# Shaping a nanobody to a plant A/B barrel protein

A phenylalanine on a loop, flanked by helices and strands, is the landmark of this binding site. The target is a stress-response A/B barrel domain-containing protein from Nyssaceae, possibly just one domain of it. All structures and binding effects here are computed and await experimental confirmation.

Target sequence: MGKFRSITLIKLKEGDREEECVRMLEEQAKAKGLVIKSIEIEIGEDKITPEPLRHGFTHILMITFHTKEDFVAYRCDPKNAKFPSALSKSIEDLLIFNYEAVEL

Starting nanobody: EVQLVESGGGLVQPGGSLRLSCAASGYSVSDLVMGWYRQAPGKGREFVAAISLSGSTNYADSVKGRFTISRDNSKNTVYLQMNSLRAEDTAVYYCAAFLFTLIYKTYWGQGTQVTVSS

A model of the two together, with the target as the first chain:
Amino acid sequence: MGKFRSITLIKLKEGDREEECVRMLEEQAKAKGLVIKSIEIEIGEDKITPEPLRHGFTHILMITFHTKEDFVAYRCDPKNAKFPSALSKSIEDLLIFNYEAVEL
Amino acid sequence: EVQLVESGGGLVQPGGSLRLSCAASGYSVSDLVMGWYRQAPGKGREFVAAISLSGSTNYADSVKGRFTISRDNSKNTVYLQMNSLRAEDTAVYYCAAFLFTLIYKTYWGQGTQVTVSS
């Protein structure tokens, strides 16, 4: 049974708060990773791909769940329903893609 | 926490127009990805239109050129302007809000009926 992955591409609003927004994202990810044992979280910045090819997206959040059931449990947990509005206001756009991985 | 109330549904003749409204509370619509879905009897819920955080819009092929989604941040409301209505547009229309929570949470309204018939 393959792992279940959630990918979020993030377009951050330009301005002085970009580093603060990344730090807030890291804090949220770390807090969730410490509580949920079967979850791995990675955050990255794309400093390489020309802007038109990445459609202005700047960062990726990748979450790997051991199973699809773990993803559903995370999504349904009321403790995960809260999110700082200051962080939401720093995000210009999102693209989210969830899938069960097929190993080749 | 996010609550959505749709209004503006009703009976309309083919070729007519209707504007749906979705009043949101508990969160600013400028911080949500907002959308409209519809469900005809005996069918699954179908995507209609969405407006992103940046204001970019996306439409199902079946409604392109006829429907327009828009957002009024001062009223915390999202609209669906429906023109050139057809019998196949008959459905319950649902407002949806998508909140980023490292993945996402979805909130739905109760729906408003749109009926297109002679």

Numbering is sequential along each chain, with no antibody scheme. That phenylalanine is the target's F83, which the nanobody approaches with its third binding loop, CDR3. Each trial mutates the current lead, initially the starting nanobody, and is compared with it.

## 1. What do Y27->F and Y104->L do?

Predicted affinity falls sharply. In the lead, CDR1's Y27 only grazes target F83, S85 and S88, while CDR3's Y104 hydrogen-bonds to target R75 and rests against I96. Both mutations remove a hydroxyl, and leucine also gives up the ring. The variant cannot be placed reliably, so its contacts are unknown.

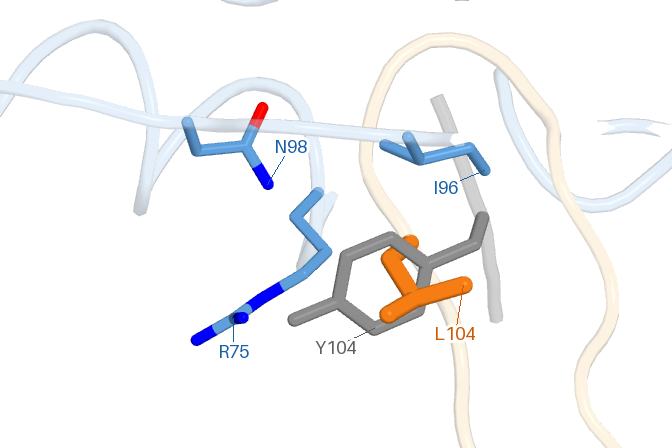
Y104->L is overlaid on the earlier pose near R75, I96 and N98, with the old side chain gray, the new one orange and target residues blue. The close-ups each come from a single predicted structure, whose polar contacts are dashed; a bond that most other predictions lack is treated as absent in the text.

## 2. How do T101->I and Y104->I fare?

They are expected to hurt badly. CDR3's T101 touches target A81 and hydrogen-bonds to Y74 through its own backbone. Isoleucine keeps that backbone but adds bulk, and at 104 it cannot make tyrosine's bond to target R75. No dependable pose shows which matters more.

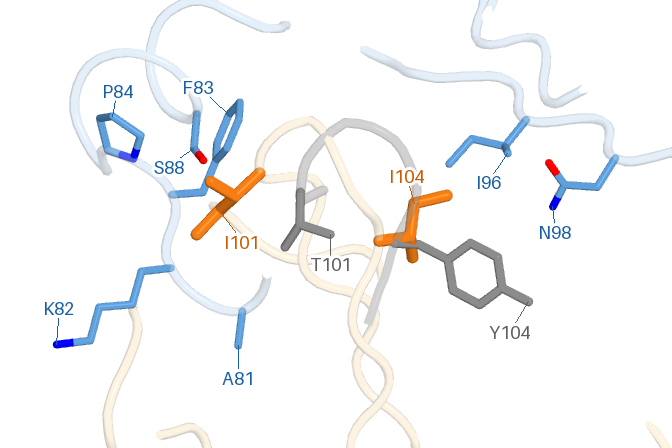
Y104->I and T101->I are overlaid on the earlier pose near target A81, F83, I96 and N98.

## 3. What follows from S56->R and I103->V?

This variant is predicted to bind better and becomes the current lead. CDR2's S56 has no steady partner, whereas the longer, positive arginine forms a salt bridge with target D93. In CDR3, the smaller valine keeps isoleucine's contacts with target F71, Y74 and R75 and adds F65, suggesting a snugger fit among the rings.

Elsewhere, binder D31 gains a hydrogen bond to target S85 and binder L99 meets A81, though binder S54 loses its backbone-to-backbone bond with E92. Either mutation could account for the gain.

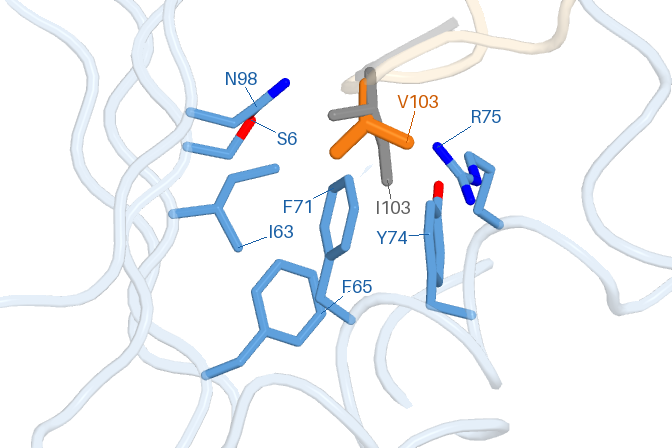
I103->V is shown among target F65, F71, Y74 and R75.

## 4. What happens with Y27->Q and S54->H?

The pair is predicted to bind far worse. In the current lead, Y27 hydrogen-bonds to the backbone of target F83, which glutamine only brushes. Histidine in CDR2 trades serine's bond with the target's E92 backbone for one with K13. Binder D31 also loses its salt bridge to target K89, so the new bond apparently cannot cover the losses.

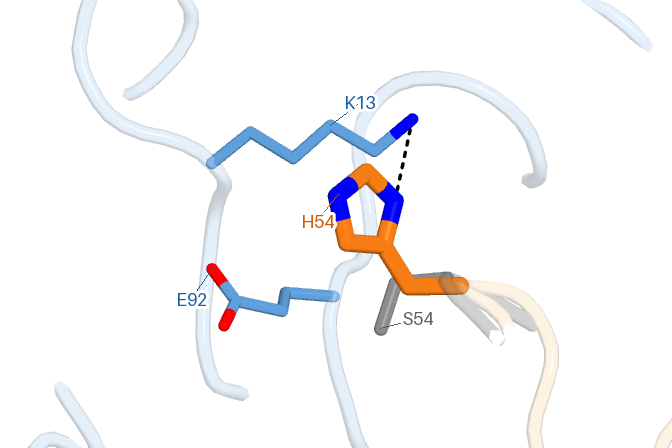
S54->H is shown beside target K13 and E92.

## 5. What is the effect of L99->V and V103->T?

Predicted affinity drops. The shorter valine at CDR3 position 99 no longer reaches target A81. Threonine at 103 keeps target F65, F71 and Y74 but loses R75, and its hydroxyl may suit these aromatic surroundings poorly. Binder D31 also lets go of target S85 and K89.

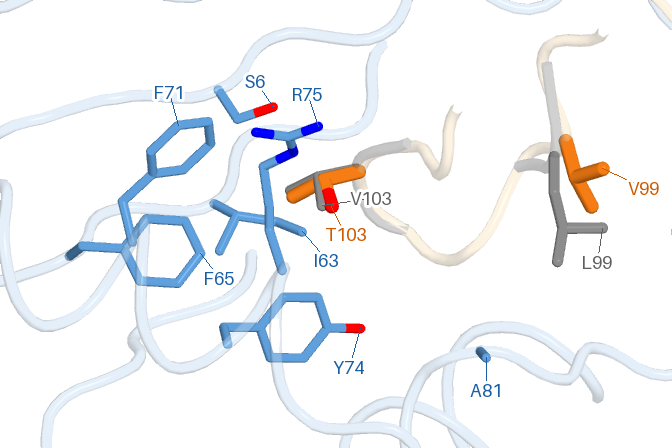
V103->T and L99->V are shown with target F65, F71, Y74, R75 and A81.

## 6. Where do D31->T and F100->Y lead?

They are expected to hurt. Threonine in CDR1 touches target S88 and K89 but loses aspartate's salt bridge to K89 and hydrogen bond to S85. CDR3's F100 sits among target T8, L61, F83, I91 and L94. Tyrosine there exchanges L61 for I96, perhaps because its hydroxyl is awkward in a largely nonpolar pocket.

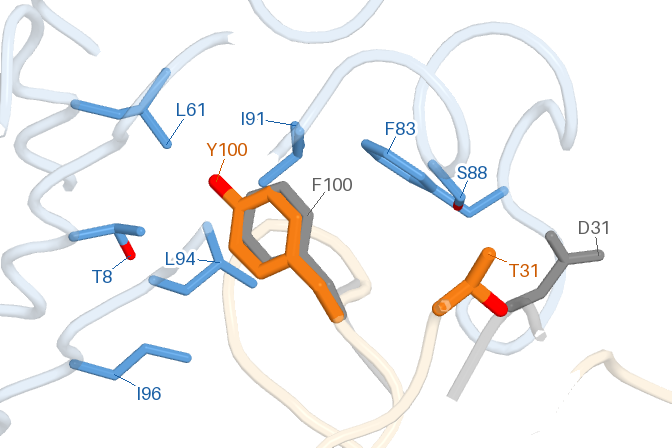
F100->Y and D31->T are shown with target T8, L61, F83, S88 and I96.

## 7. What about Y27->W and T101->Q?

The variant is predicted to bind worse. Tryptophan lacks tyrosine's hydroxyl and skims target F83 without the hydrogen bond. Glutamine at 101 leans on target F83, but the backbone bond to Y74 disappears. Binder D31 and L99 also lose target S85 and A81 respectively, hinting that the larger side chains shift both loops.

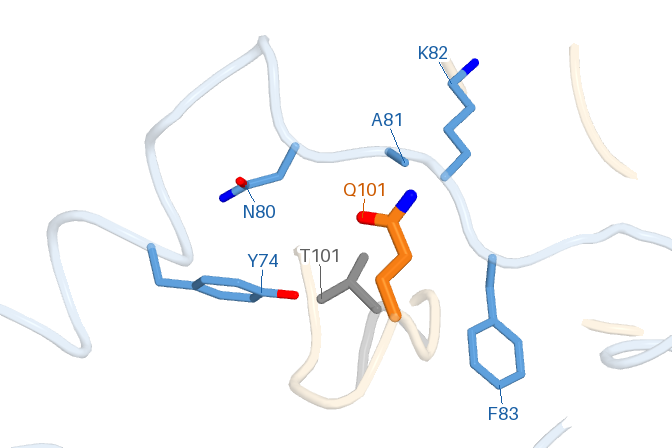
T101->Q is shown near target Y74, N80, A81 and F83.

## 8. How does D31->N pair with F100->Y?

Predicted affinity falls steeply. Asparagine resembles aspartate without the charge, and keeps only the contact with target S88. Tyrosine again swaps target L61 for I96. Only position 31 differs from trial 6, so asparagine appears to serve worse than threonine here, possibly because threonine still touches target K89.

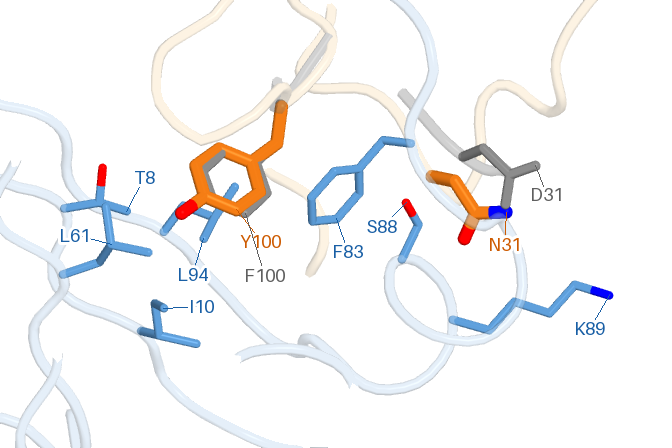
F100->Y and D31->N are shown with target L61, F83, S88, K89 and L94.

## 9. What changes with R56->T and L102->I?

Together they are expected to hurt greatly. Short, neutral threonine gives up the salt bridge to target D93. CDR3's L102 lies against target Q28, A29, K32 and L61, and isoleucine exchanges A29 for L34. Binder V103 also loses target F65. The missing charge pair is a plausible cause, though isoleucine's different branching may contribute.

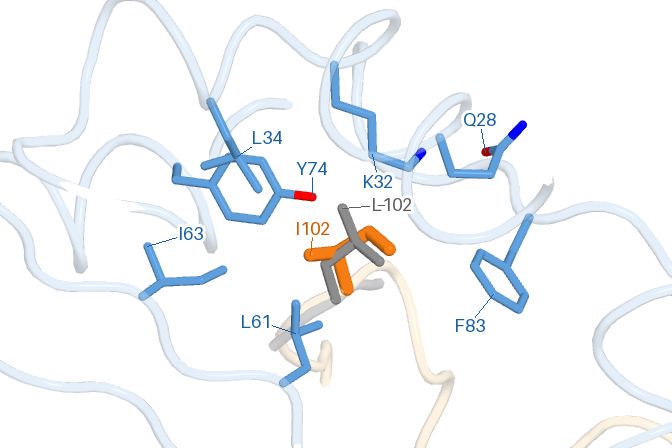
L102->I is shown among target Q28, K32, L34 and L61.

## 10. What comes of L102->Y and Y104->H?

This design is predicted to bind much worse. Tyrosine may be too large for leucine's place beside target Q28 and K32, while histidine offers target I96 a smaller, more polar ring. Both explanations are tentative because the variant's position is uncertain.

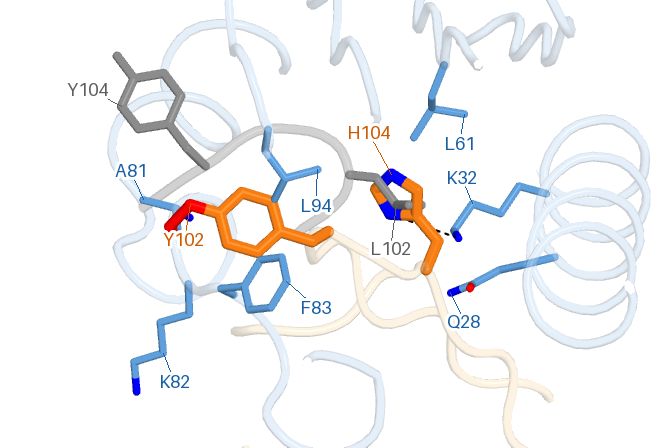
L102->Y and Y104->H are shown with target Q28, K32, L61, F83 and L94.

## 11. How does the nanobody take D31->K and L102->A?

Its predicted affinity plunges. Lysine puts a positive charge where aspartate pairs with target K89, inviting repulsion. Alanine removes most of the side chain lying against target Q28, A29, K32 and L61. No trustworthy pose emerges to test either idea.

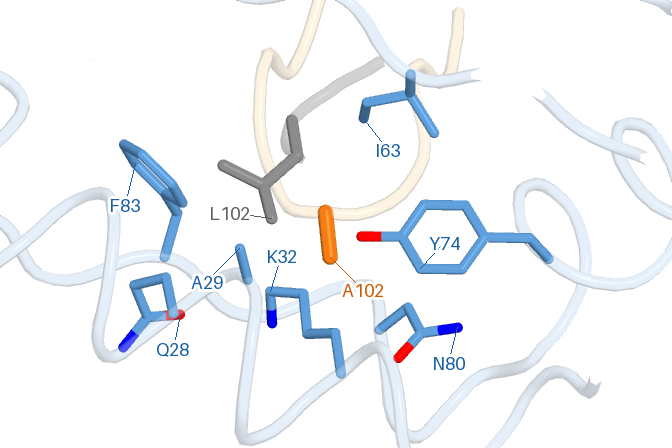
L102->A is overlaid on the earlier pose near target Q28, A29, K32 and F83.

## 12. What do S54->R and Y104->H bring?

A large fall in predicted affinity results. Arginine might pair with target E92, but it replaces a small serine bonded to that residue's backbone and could crowd the spot. Histidine again replaces the tyrosine against target I96. The variant has no convincing placement, as with every change tried at 104.

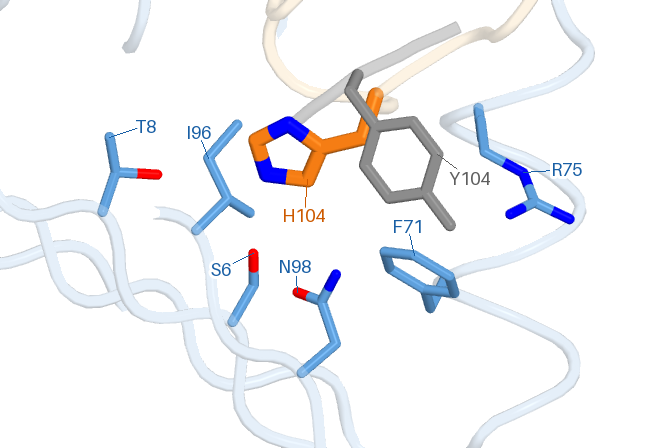
Y104->H is overlaid on the earlier pose near target F71, R75, I96 and N98.

## 13. How do L53->I and T101->I play out?

They are expected to hurt severely. CDR2's L53 touches target I91, and isoleucine preserves its nonpolar character while altering its shape. At 101, extra bulk might disturb the backbone bond to target Y74. The pose is again unresolved, so contacts cannot explain the result.

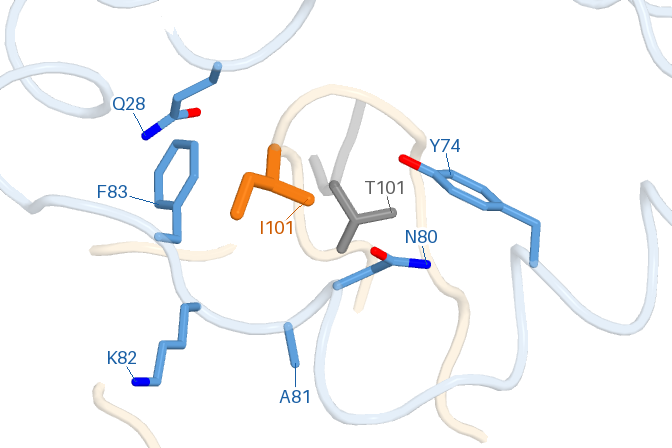
T101->I is shown near target Y74, N80, A81 and F83.

## 14. What results from S54->G and F100->W?

Predicted affinity rises sharply, and this variant becomes the current lead. Tryptophan keeps all of phenylalanine's partners, reaches target I10 and L25, and hydrogen-bonds to T8. Its larger ring seems to fill the pocket more fully, with an NH suited to the threonine there.

Glycine at 54 restores the backbone-to-backbone bond with target E92, and binder S52 now bonds to that backbone too. Removing the side chain may let CDR2 settle closer. Both mutations could contribute.

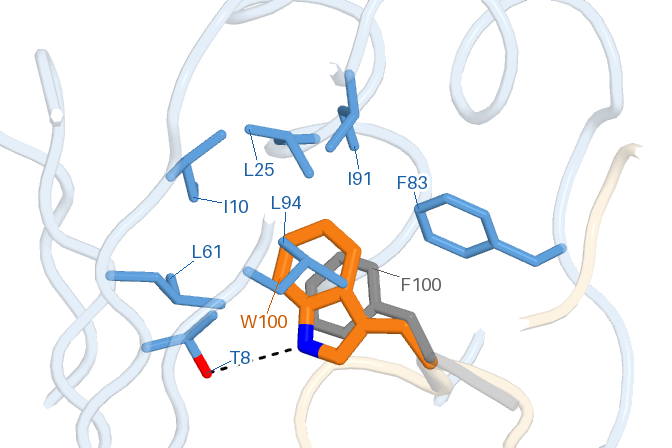
F100->W is shown among target T8, I10, L25, L61, F83, I91 and L94.

## 15. What is the outcome of L99->A and L102->G?

The variant is predicted to bind far worse. In the current lead, L99 touches target A81, and L102 meets Q28, A29, K32, L34 and L61. Trimming both removes nonpolar surface, and glycine may loosen CDR3. No reliable pose is found.

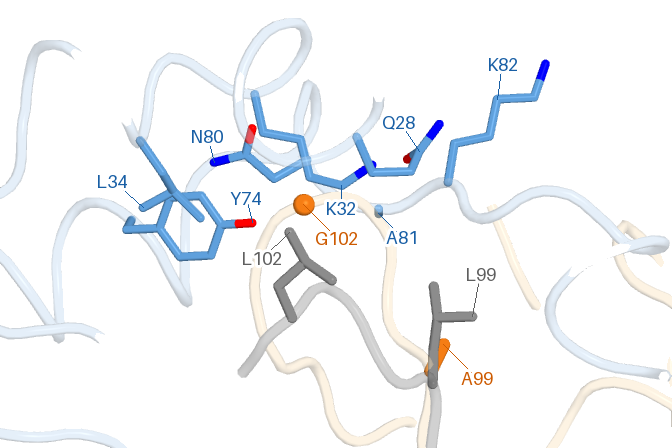
L102->G and L99->A are overlaid on the earlier pose near target Q28, K32, L34 and A81.

## 16. What do W100->F and V103->L do?

Predicted affinity falls. Phenylalanine gives up target I10, L25 and the hydrogen bond to T8. Leucine keeps target F71 and Y74 but loses F65 and R75, despite being larger than valine. Binder S52 also loses its bond to target E92. This fits a preference for tryptophan and valine without separating their effects.

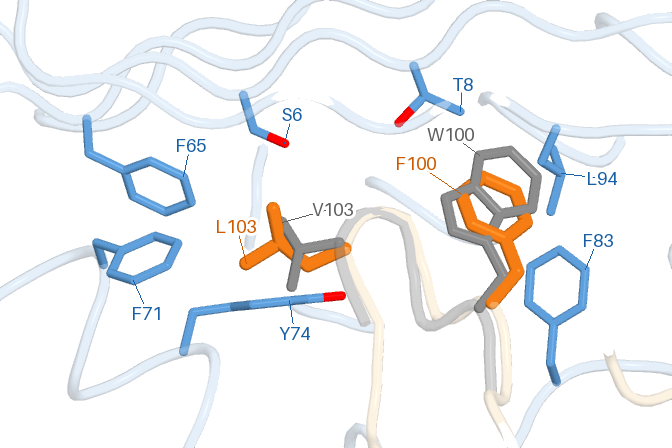
W100->F and V103->L are shown with target T8, F65, F71, Y74 and F83.

## Which design comes out on top?

The design from trial 14 does, carrying S54->G, S56->R, F100->W and I103->V. It is predicted to bind far better than the starting nanobody, with moderate confidence in the modelled interface.

Final nanobody: EVQLVESGGGLVQPGGSLRLSCAASGYSVSDLVMGWYRQAPGKGREFVAAISLGGRTNYADSVKGRFTISRDNSKNTVYLQMNSLRAEDTAVYYCAAFLWTLVYKTYWGQGTQVTVSS

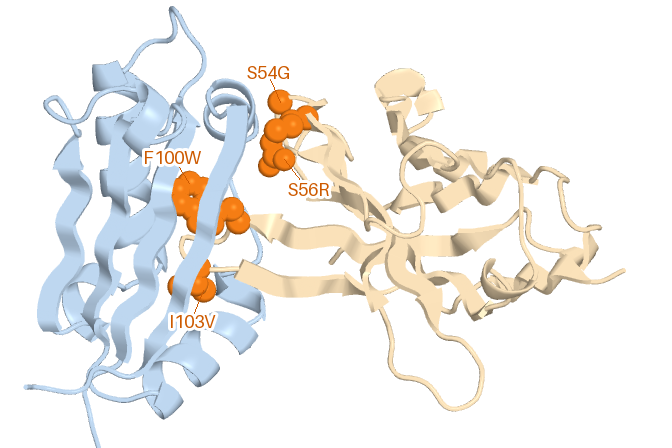
The final complex has the target in pale blue, the binder in pale orange and the side chains changed from the start as orange spheres.

## What does this target want from a binder?

Mutations always came in pairs, so single-position preferences are inferences. The predictions favor a mostly nonpolar CDR3 carrying the interface: tryptophan at 100 in the pocket by target F83 and T8, leucine at 102 against Q28 and K32, and compact valine at 103 among F65, F71 and Y74. They also favor keeping the binder's L99, T101 and Y104.

Around that core, the favored residues are aspartate at 31 facing target K89, arginine at 56 facing D93, tyrosine at 27 bonding to the F83 backbone, and glycine at 54 beside E92, with leucine retained at 53.

The predictions argue against breaking either salt bridge, adding bulk at 54 or 101, resizing or reshaping the leucine at 102, replacing the tyrosines at 27 and 104, or putting a hydroxyl at 100 or 103.